A pocket lined with aromatic and aliphatic side chains, rimmed by loops with exposed backbone, poses a double chemical problem: a binder must fit the greasy surface while making up for the water it strips from polar groups. The target here, a eukaryotic peptidylprolyl isomerase, offered such a site to a 125-residue nanobody. Every structure and binding verdict below came from computation, not experiment.

Target sequence: MWYIEILDAVPADECVTAEAGDFVSVHYRGQILDGMPFDNSYDRGQPIAFKLGSGQVIEGWDQGILGMCIGEKRKLTIPHELGYGEQGIGPIPPKATLIFYTELVDIGGKTKEKKIVRDEL

Starting nanobody: EVQLVESGGGLVEAGGSLRLSCVASGLDFLRYVMAWFRQVPGQEREFVSHIANIFGLTYYADSVKGRFTISRDNAKNAMYLQMNELKPDDTAVYYCAAADLKDHYRLRGGEADFWGQGTQVTVSS

Predicted complex (target, then binder):
């Protein structure tokens, strides 16, 4: 079973929410449960960017990033069924549970600037 | 139509270097784990290296580890293989391959959703 823990919340009135189809930028640290870290975007100085909900990342990320506010941090505990499965991939062993510490840095086309989009109608 | 087009092969002396490129079109590049395979006539295709779309996950066959470096440029829909310290045993046709992230396990069995036409690498002694 997987878990989402909100580590740094953003007030609801300040939340710019990630939705399916959005292009999101995410900083992260990833490790195997009870294992060594396998990646850290902070060390590279650059978040990763992808289209949320489109299968460009493992399913645990597509589900776990959904609904995050810009600036929010979450810890994702991802069972292998939502990660790299019974087979694993590369250095990720079979049936690995993954831990990701994530920070939503930005959503393309959405900013903390006020809700101008509604006025365009 | 999906196309994977390899380039950069050629003839090189032992100890030399080559850089292979694979440019993909007609697919959502970020959804794919990309891989290099190689084949000597009369033998099965041999895994060389793969690179996941995200999280910096790379993997190398023992025979090339430390000499070959895989990378990808998602903005260009391209994958690369830098081959250093080449040996005659590296002589083969090199293939670009792509497997959807959720079916990535197929690469372990030498299967992929898409394959390139291959580029010849010949290493002379």

Numbering runs sequentially along each chain, not by an antibody scheme. Initially, the binder's CDR2 loop reached into the pocket around target Y28, F38, W61 and F100, CDR1 met target Q56, and CDR3 lay against target V57, I58 and the stretch from Y84 to I89. Each candidate was made from the best design so far, called the parent.

## Candidate 1: Y105V and R108Y

With Y105V and R108Y applied to CDR3, binding was predicted to go down. Valine still leaned on target Q87, as the tyrosine had. Position 108, previously without a steady partner, now touched Q87 too and hydrogen-bonded to the backbone of target G88. These added contacts leave the decline unexplained.

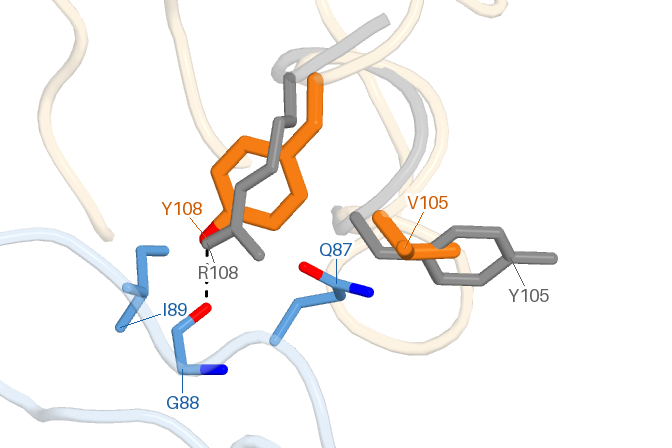
R108Y and Y105V beside target Q87, G88 and I89, with old side chains gray, new ones orange and target residues blue. Here and below, any dashes link polar atoms that lie close in one sampled model; the text follows the consensus of the predictions, so the two can differ.

## Candidate 2: D28S and R31D

For D28S with R31D, predicted binding was far lower. In the parent's CDR1, D28 hydrogen-bonded to target Q56 and R31 rested against it. The candidate could not be placed reliably on the target. Shortening one side chain and reversing the other's charge may have undone this hold on the rim.

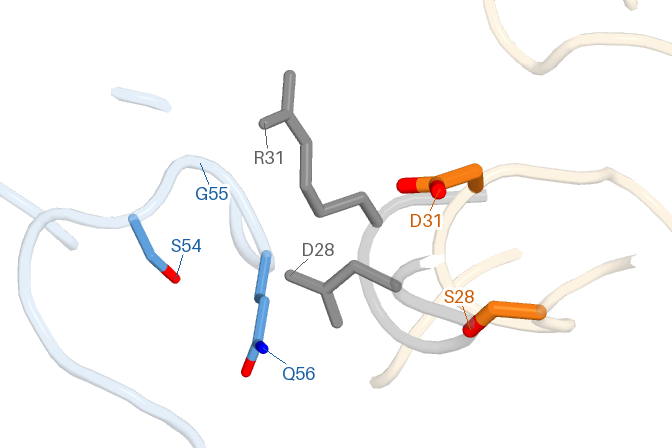
R31D and D28S near target S54, G55 and Q56.

## Candidate 3: N53L and F55R

Introduced into CDR2, N53L and F55R were a large setback for modelled binding. Binder N53 had hydrogen-bonded to the backbone of target Q56, while F55 sat among target Y28, F38, I48, I58, W61, Y84 and F100. No trustworthy complex emerged. Leucine's side chain cannot make that bond, and arginine's charge is costly to bury, so either could have been responsible.

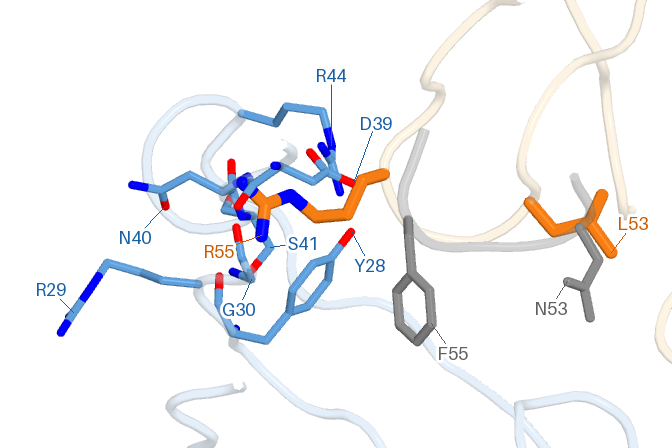
F55R and N53L laid onto the earlier design's pose, with target residues including Y28, D39 and R44.

## Candidate 4: I54F and K102R

Relative to the parent, I54F and K102R made the nanobody a far better predicted binder. In CDR2, F54 kept isoleucine's contacts with target I48 and V57 and also reached target F50. In CDR3, where lysine had lacked a steady partner, R102 hydrogen-bonded to the backbone of target V57 and formed salt bridges with target E59 and D62. Binder H50 also engaged target I89 and G90, while binder F55 lost target Y84.

Both fuller hydrophobic coverage and charge pairing plausibly helped, though their shares could not be separated. This candidate became the parent.

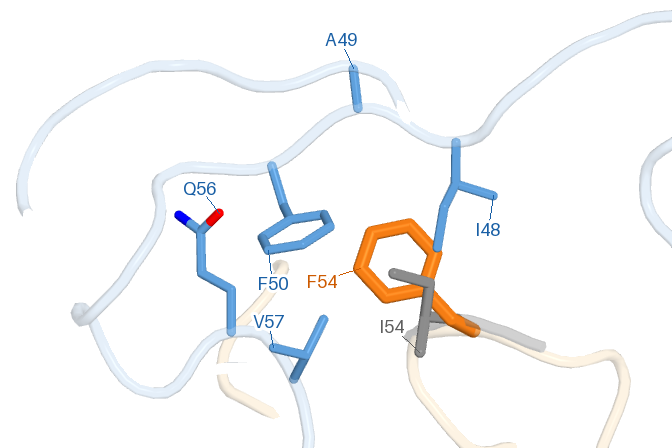
I54F among target I48, A49, F50, Q56 and V57.

## Candidate 5: L30I, R31K and Y59L

When L30I, R31K and Y59L were applied, computed binding went down. In CDR1, I30 stayed against target Q56, and in CDR2, L59 stayed against target G90. K31 touched target G55 and Q56 but lacked arginine's hydrogen bond to the backbone of target S54. That bond is a possible cause, although the other substitutions changed shape too.

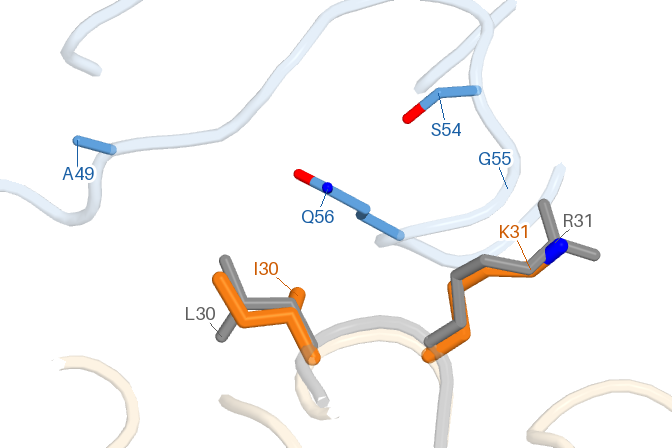
R31K and L30I alongside target A49, S54, G55 and Q56.

## Candidate 6: D28E and R31K

For D28E with R31K, expected binding was lower. Binder E28 preserved the hydrogen bond to target Q56, but K31 again missed the backbone of target S54, and binder H104 lost its bond to the backbone of target Y84. Two declines sharing R31K suggested, without proving, that arginine's broad guanidinium group suited this rim better than lysine's amine.

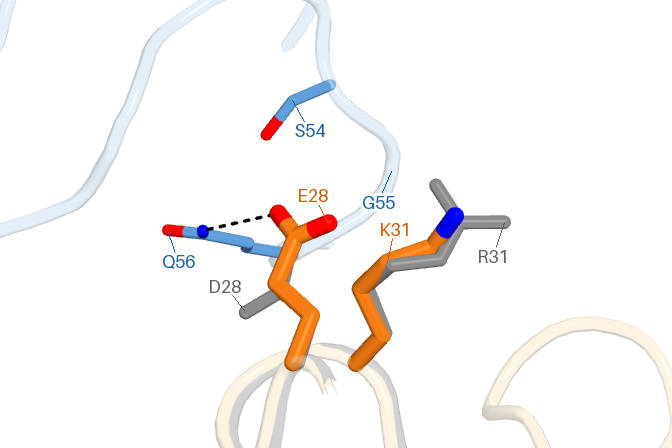
R31K and D28E next to target S54, G55 and Q56.

## Candidate 7: F55M, T58A and R108A

Together, F55M, T58A and R108A were a major predicted setback. Binder positions 58 and 108 only grazed the target, before and after. In the pocket, M55 retained target Y28, F38 and F100 and added D39, but gave up W61. Binder F54 traded target F50 for W61, and binder L57 lost target F38. A flexible methionine probably filled this aromatic hollow less well than a flat ring.

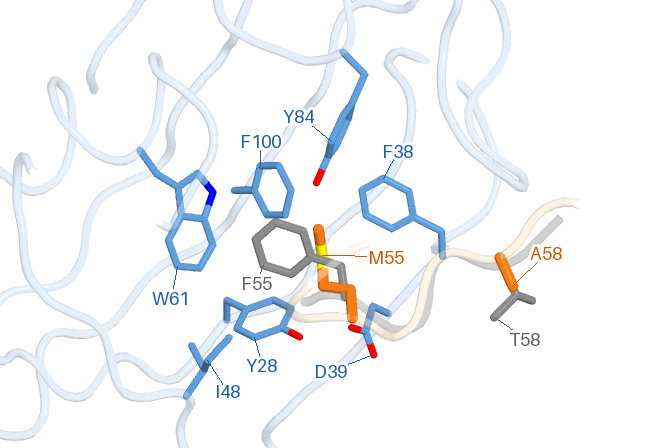
F55M and T58A, with target residues including Y28, F38, W61 and F100.

## Candidate 8: L101R and R108E

Compared with the parent, L101R and R108E gave a roughly equivalent binder in the prediction. Position 101 in CDR3 exchanged nonpolar contact with target V57, I58 and Y84 for hydrogen bonds to the backbone of target G55 and V57. E108 lost a faint contact with target Q87, and binder R102 and H50 lost their bonds to the target backbone. Gains and losses may have cancelled, and the parent was kept.

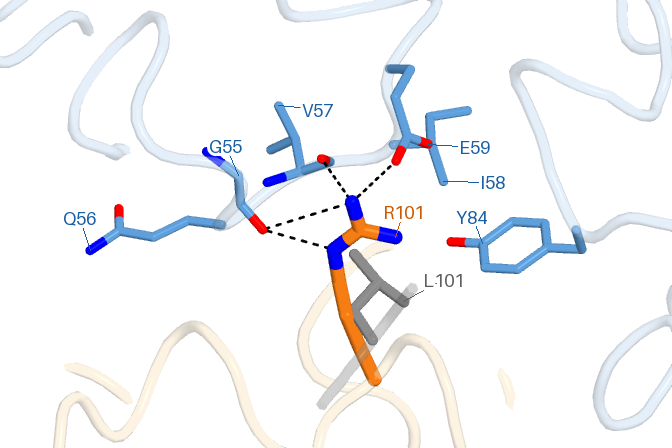
L101R beside target G55 through E59 and Y84.

## Candidate 9: L57F, R102H and H104I

With L57F, R102H and H104I applied, binding was predicted to fall steeply. Binder L57 had nestled among target F38, Y84, I89, P91 and I92, R102 had supplied salt bridges, and H104 had bonded to the backbone of target Y84. The new arrangement was too uncertain to read. Crowding at 57 and lost polar contacts in CDR3 were both plausible causes.

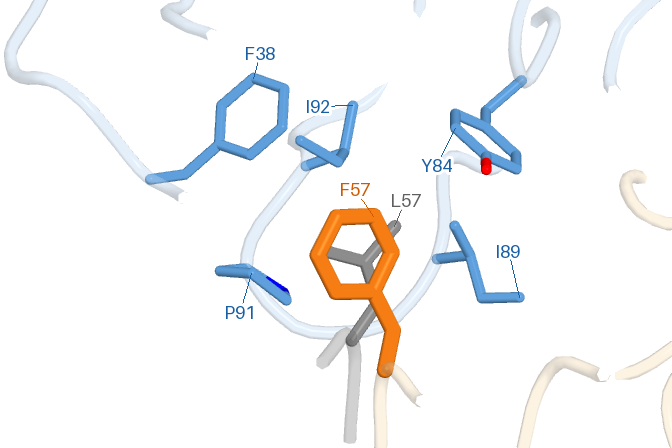
L57F among target F38, Y84, I89, P91 and I92.

## Candidate 10: D28E, T58R and L101R

For D28E, T58R and L101R, modelled binding was higher. E28 kept the hydrogen bond to target Q56, and R58, like threonine, merely brushed target G90 and P91. R101 again replaced leucine's greasy contacts with bonds to the backbone of target G55 and V57, a natural role for a side chain rich in hydrogen-bond donors.

Binder F54 gained target Q56 and binder F55 gained target I58, while binder V33 and H50 let go of the target's I89 loop. Since L101R had been neutral in other company, it could not take sole credit. All three substitutions were carried forward.

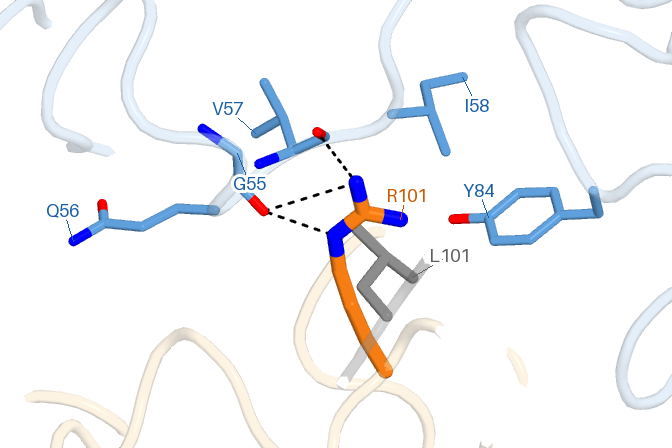
L101R with target G55, Q56, V57, I58 and Y84.

## Candidate 11: A52I and F55M

Introduced into this new parent, A52I and F55M were a severe setback for predicted binding. Binder A52 had sat just within reach of target I89, with F55 in the aromatic pocket. No dependable binding mode was found. Losing the ring was again a suspect, though a branched residue at 52 might also have crowded CDR2.

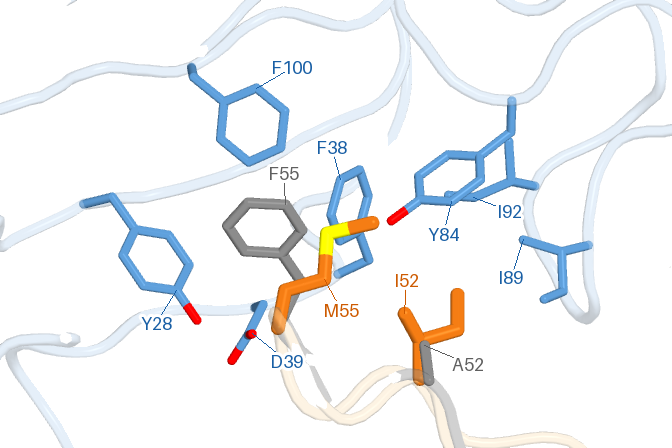
F55M and A52I, with target residues including Y28, F38, I89 and F100.

## Candidate 12: R31Q and H104I

Relative to the parent, R31Q and H104I made a far poorer predicted binder. Q31 still touched target Q56, and I104 still touched target I89, but the old side chains' hydrogen bonds to the backbone of target S54 and G88 disappeared. Binder F55 also lost target I58. Simply touching the rim apparently did not replace bonding to it.

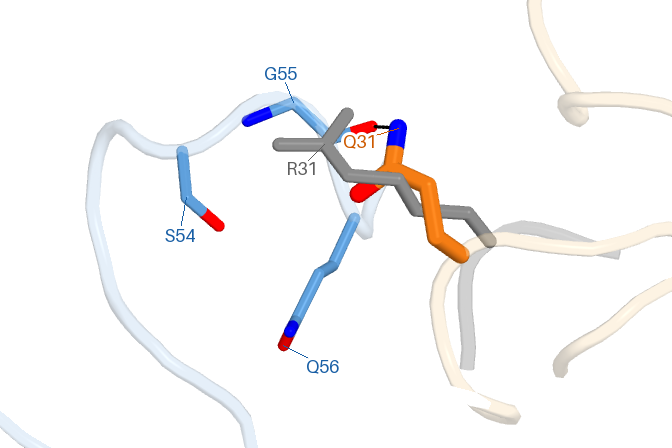
R31Q near target S54, G55 and Q56.

## Candidate 13: F55P, H104Y and Y105R

Once F55P, H104Y and Y105R were applied, computed binding dropped sharply. In CDR3, Y104 kept the bond to the backbone of target G88, and R105 stayed against target Q87. P55, however, lost the pocket and met only target R44, while binder F54 lost target F50 and Q56, and binder E28 lost its hydrogen bond. Proline, small and restrictive to the backbone, seemed the likeliest cause.

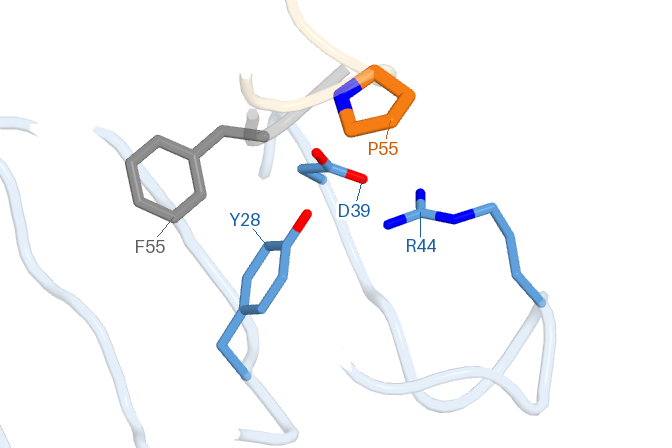
F55P with target Y28, D39 and R44, the old binder laid onto the new pose.

## Candidate 14: L30E, A52L and G56A

For L30E, A52L and G56A, predicted binding was much lower. Binder L30 had leaned on target Q56, while binder A52 and G56 had skimmed target I89 and D39, respectively. With no credible placement to inspect, the reason stayed open: CDR2 may have needed its small residues to fit, or the new charge in CDR1 may have been unwelcome.

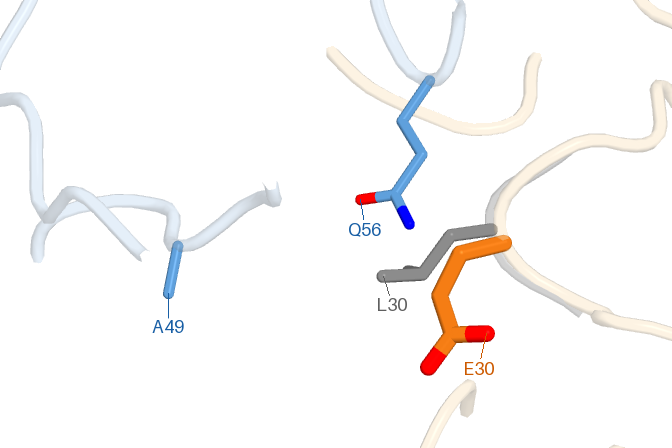
L30E beside target A49 and Q56.

## Candidate 15: F54Y, R58K and R102Y

In combination, F54Y, R58K and R102Y were a large setback for expected binding, and the complex could not be modelled with confidence. Binder R58 had been peripheral, and in this parent R102 only grazed target G55. Binder F54, by contrast, had pressed against target I48, F50, Q56 and V57. Adding a hydroxyl to that largely nonpolar patch was one possible cost.

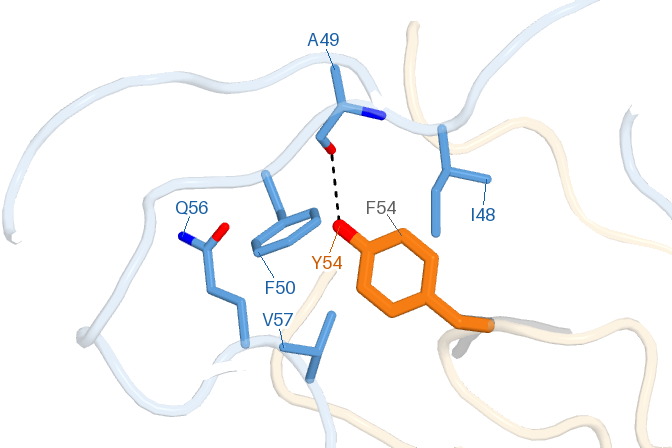
F54Y among target I48, A49, F50, Q56 and V57.

## Candidate 16: A52I, F54W and F55V

Against the parent, A52I, F54W and F55V produced a much weaker binder by prediction, with no convincing position on the target. The parent's phenylalanines had covered the pocket and the patch around target F50. Tryptophan may have been too large and valine too small, with extra bulk at binder position 52 a further possible strain.

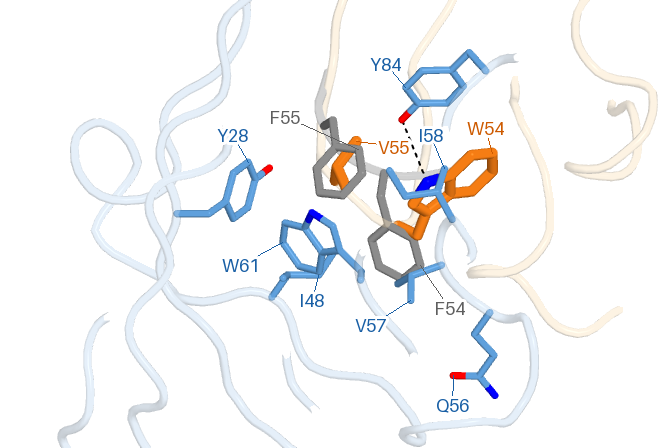
F55V and F54W, with target residues including Y28, I48, V57 and W61.

## Candidate 17: R58T and R101L

When the reversions R58T and R101L were applied, predicted binding went down. Binder position 58 remained marginal. L101 recovered its contacts with target V57, I58 and Y84 but gave up arginine's backbone bonds, although binder R102 now bonded to target V57. Binder F54 and F55 lost target Q56 and I58, respectively. Because E28 stayed, the comparison supported the two arginines as a pair, without separating them.

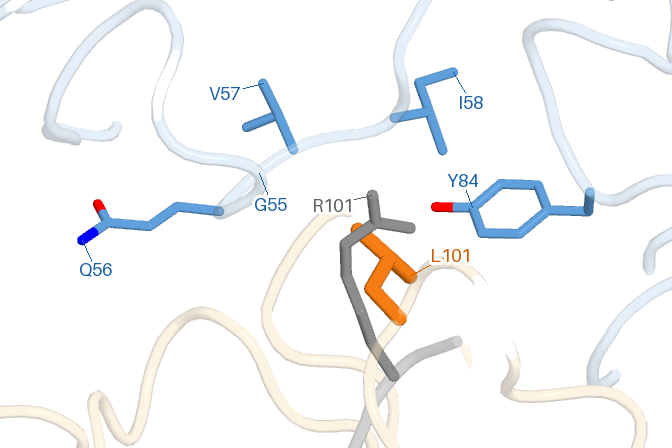
R101L beside target G55, Q56, V57, I58 and Y84.

## Candidate 18: R31Y and F55M

For R31Y with F55M, modelled binding was far lower. The substitutions removed both the arginine that bonded to the backbone of target S54 and the ring that filled the pocket, and no reliable complex resulted. This matched earlier declines involving either position, though neither was changed alone.

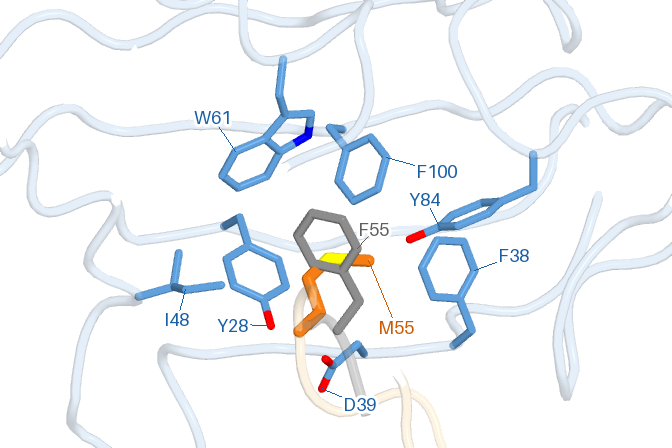
F55M amid target residues including Y28, F38, W61 and F100.

## The resulting design

Candidate 10 was the best overall, with far better predicted binding than the start and a confidently modelled interface. It carried D28E, I54F, T58R, L101R and K102R.

Final sequence: EVQLVESGGGLVEAGGSLRLSCVASGLEFLRYVMAWFRQVPGQEREFVSHIANFFGLRYYADSVKGRFTISRDNAKNAMYLQMNELKPDDTAVYYCAAADRRDHYRLRGGEADFWGQGTQVTVSS

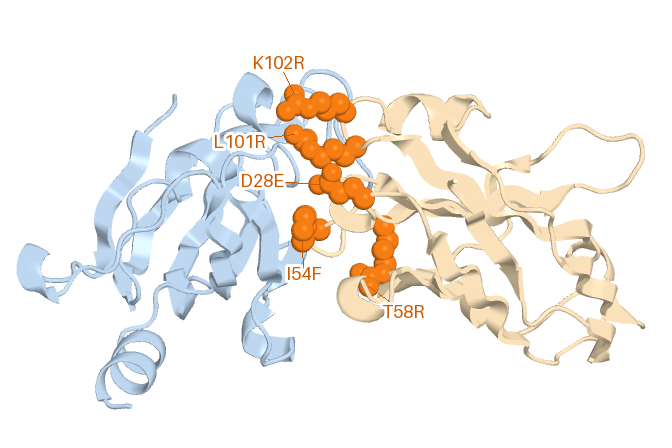
The whole final complex, with the target pale blue, the binder pale orange and side chains that differ from the start as orange spheres.

## What this target wants

The predictions favored a hydrophobic center in CDR2: phenylalanine at binder position 55 for the aromatic pocket, another at 54 against target I48, F50 and V57, and leucine at 57 beside target F38, Y84 and the I89 loop.

Around that center, they favored side chains that hydrogen-bond to exposed backbone, with binder R31 reaching target S54, N53 reaching target Q56, R101 reaching target G55 and V57, and H104 reaching target G88. An acidic residue at binder position 28 also held target Q56. Binder R58 and R102 arrived with improvements but made little contact in the final model.

The predictions disfavored candidates that replaced either central phenylalanine, enlarged binder A52, G56 or L57, or gave up the backbone bonds at binder positions 31, 53 and 104. Because the substitutions came in groups, these preferences are inferences, best supported at position 55, where every replacement accompanied a large predicted loss.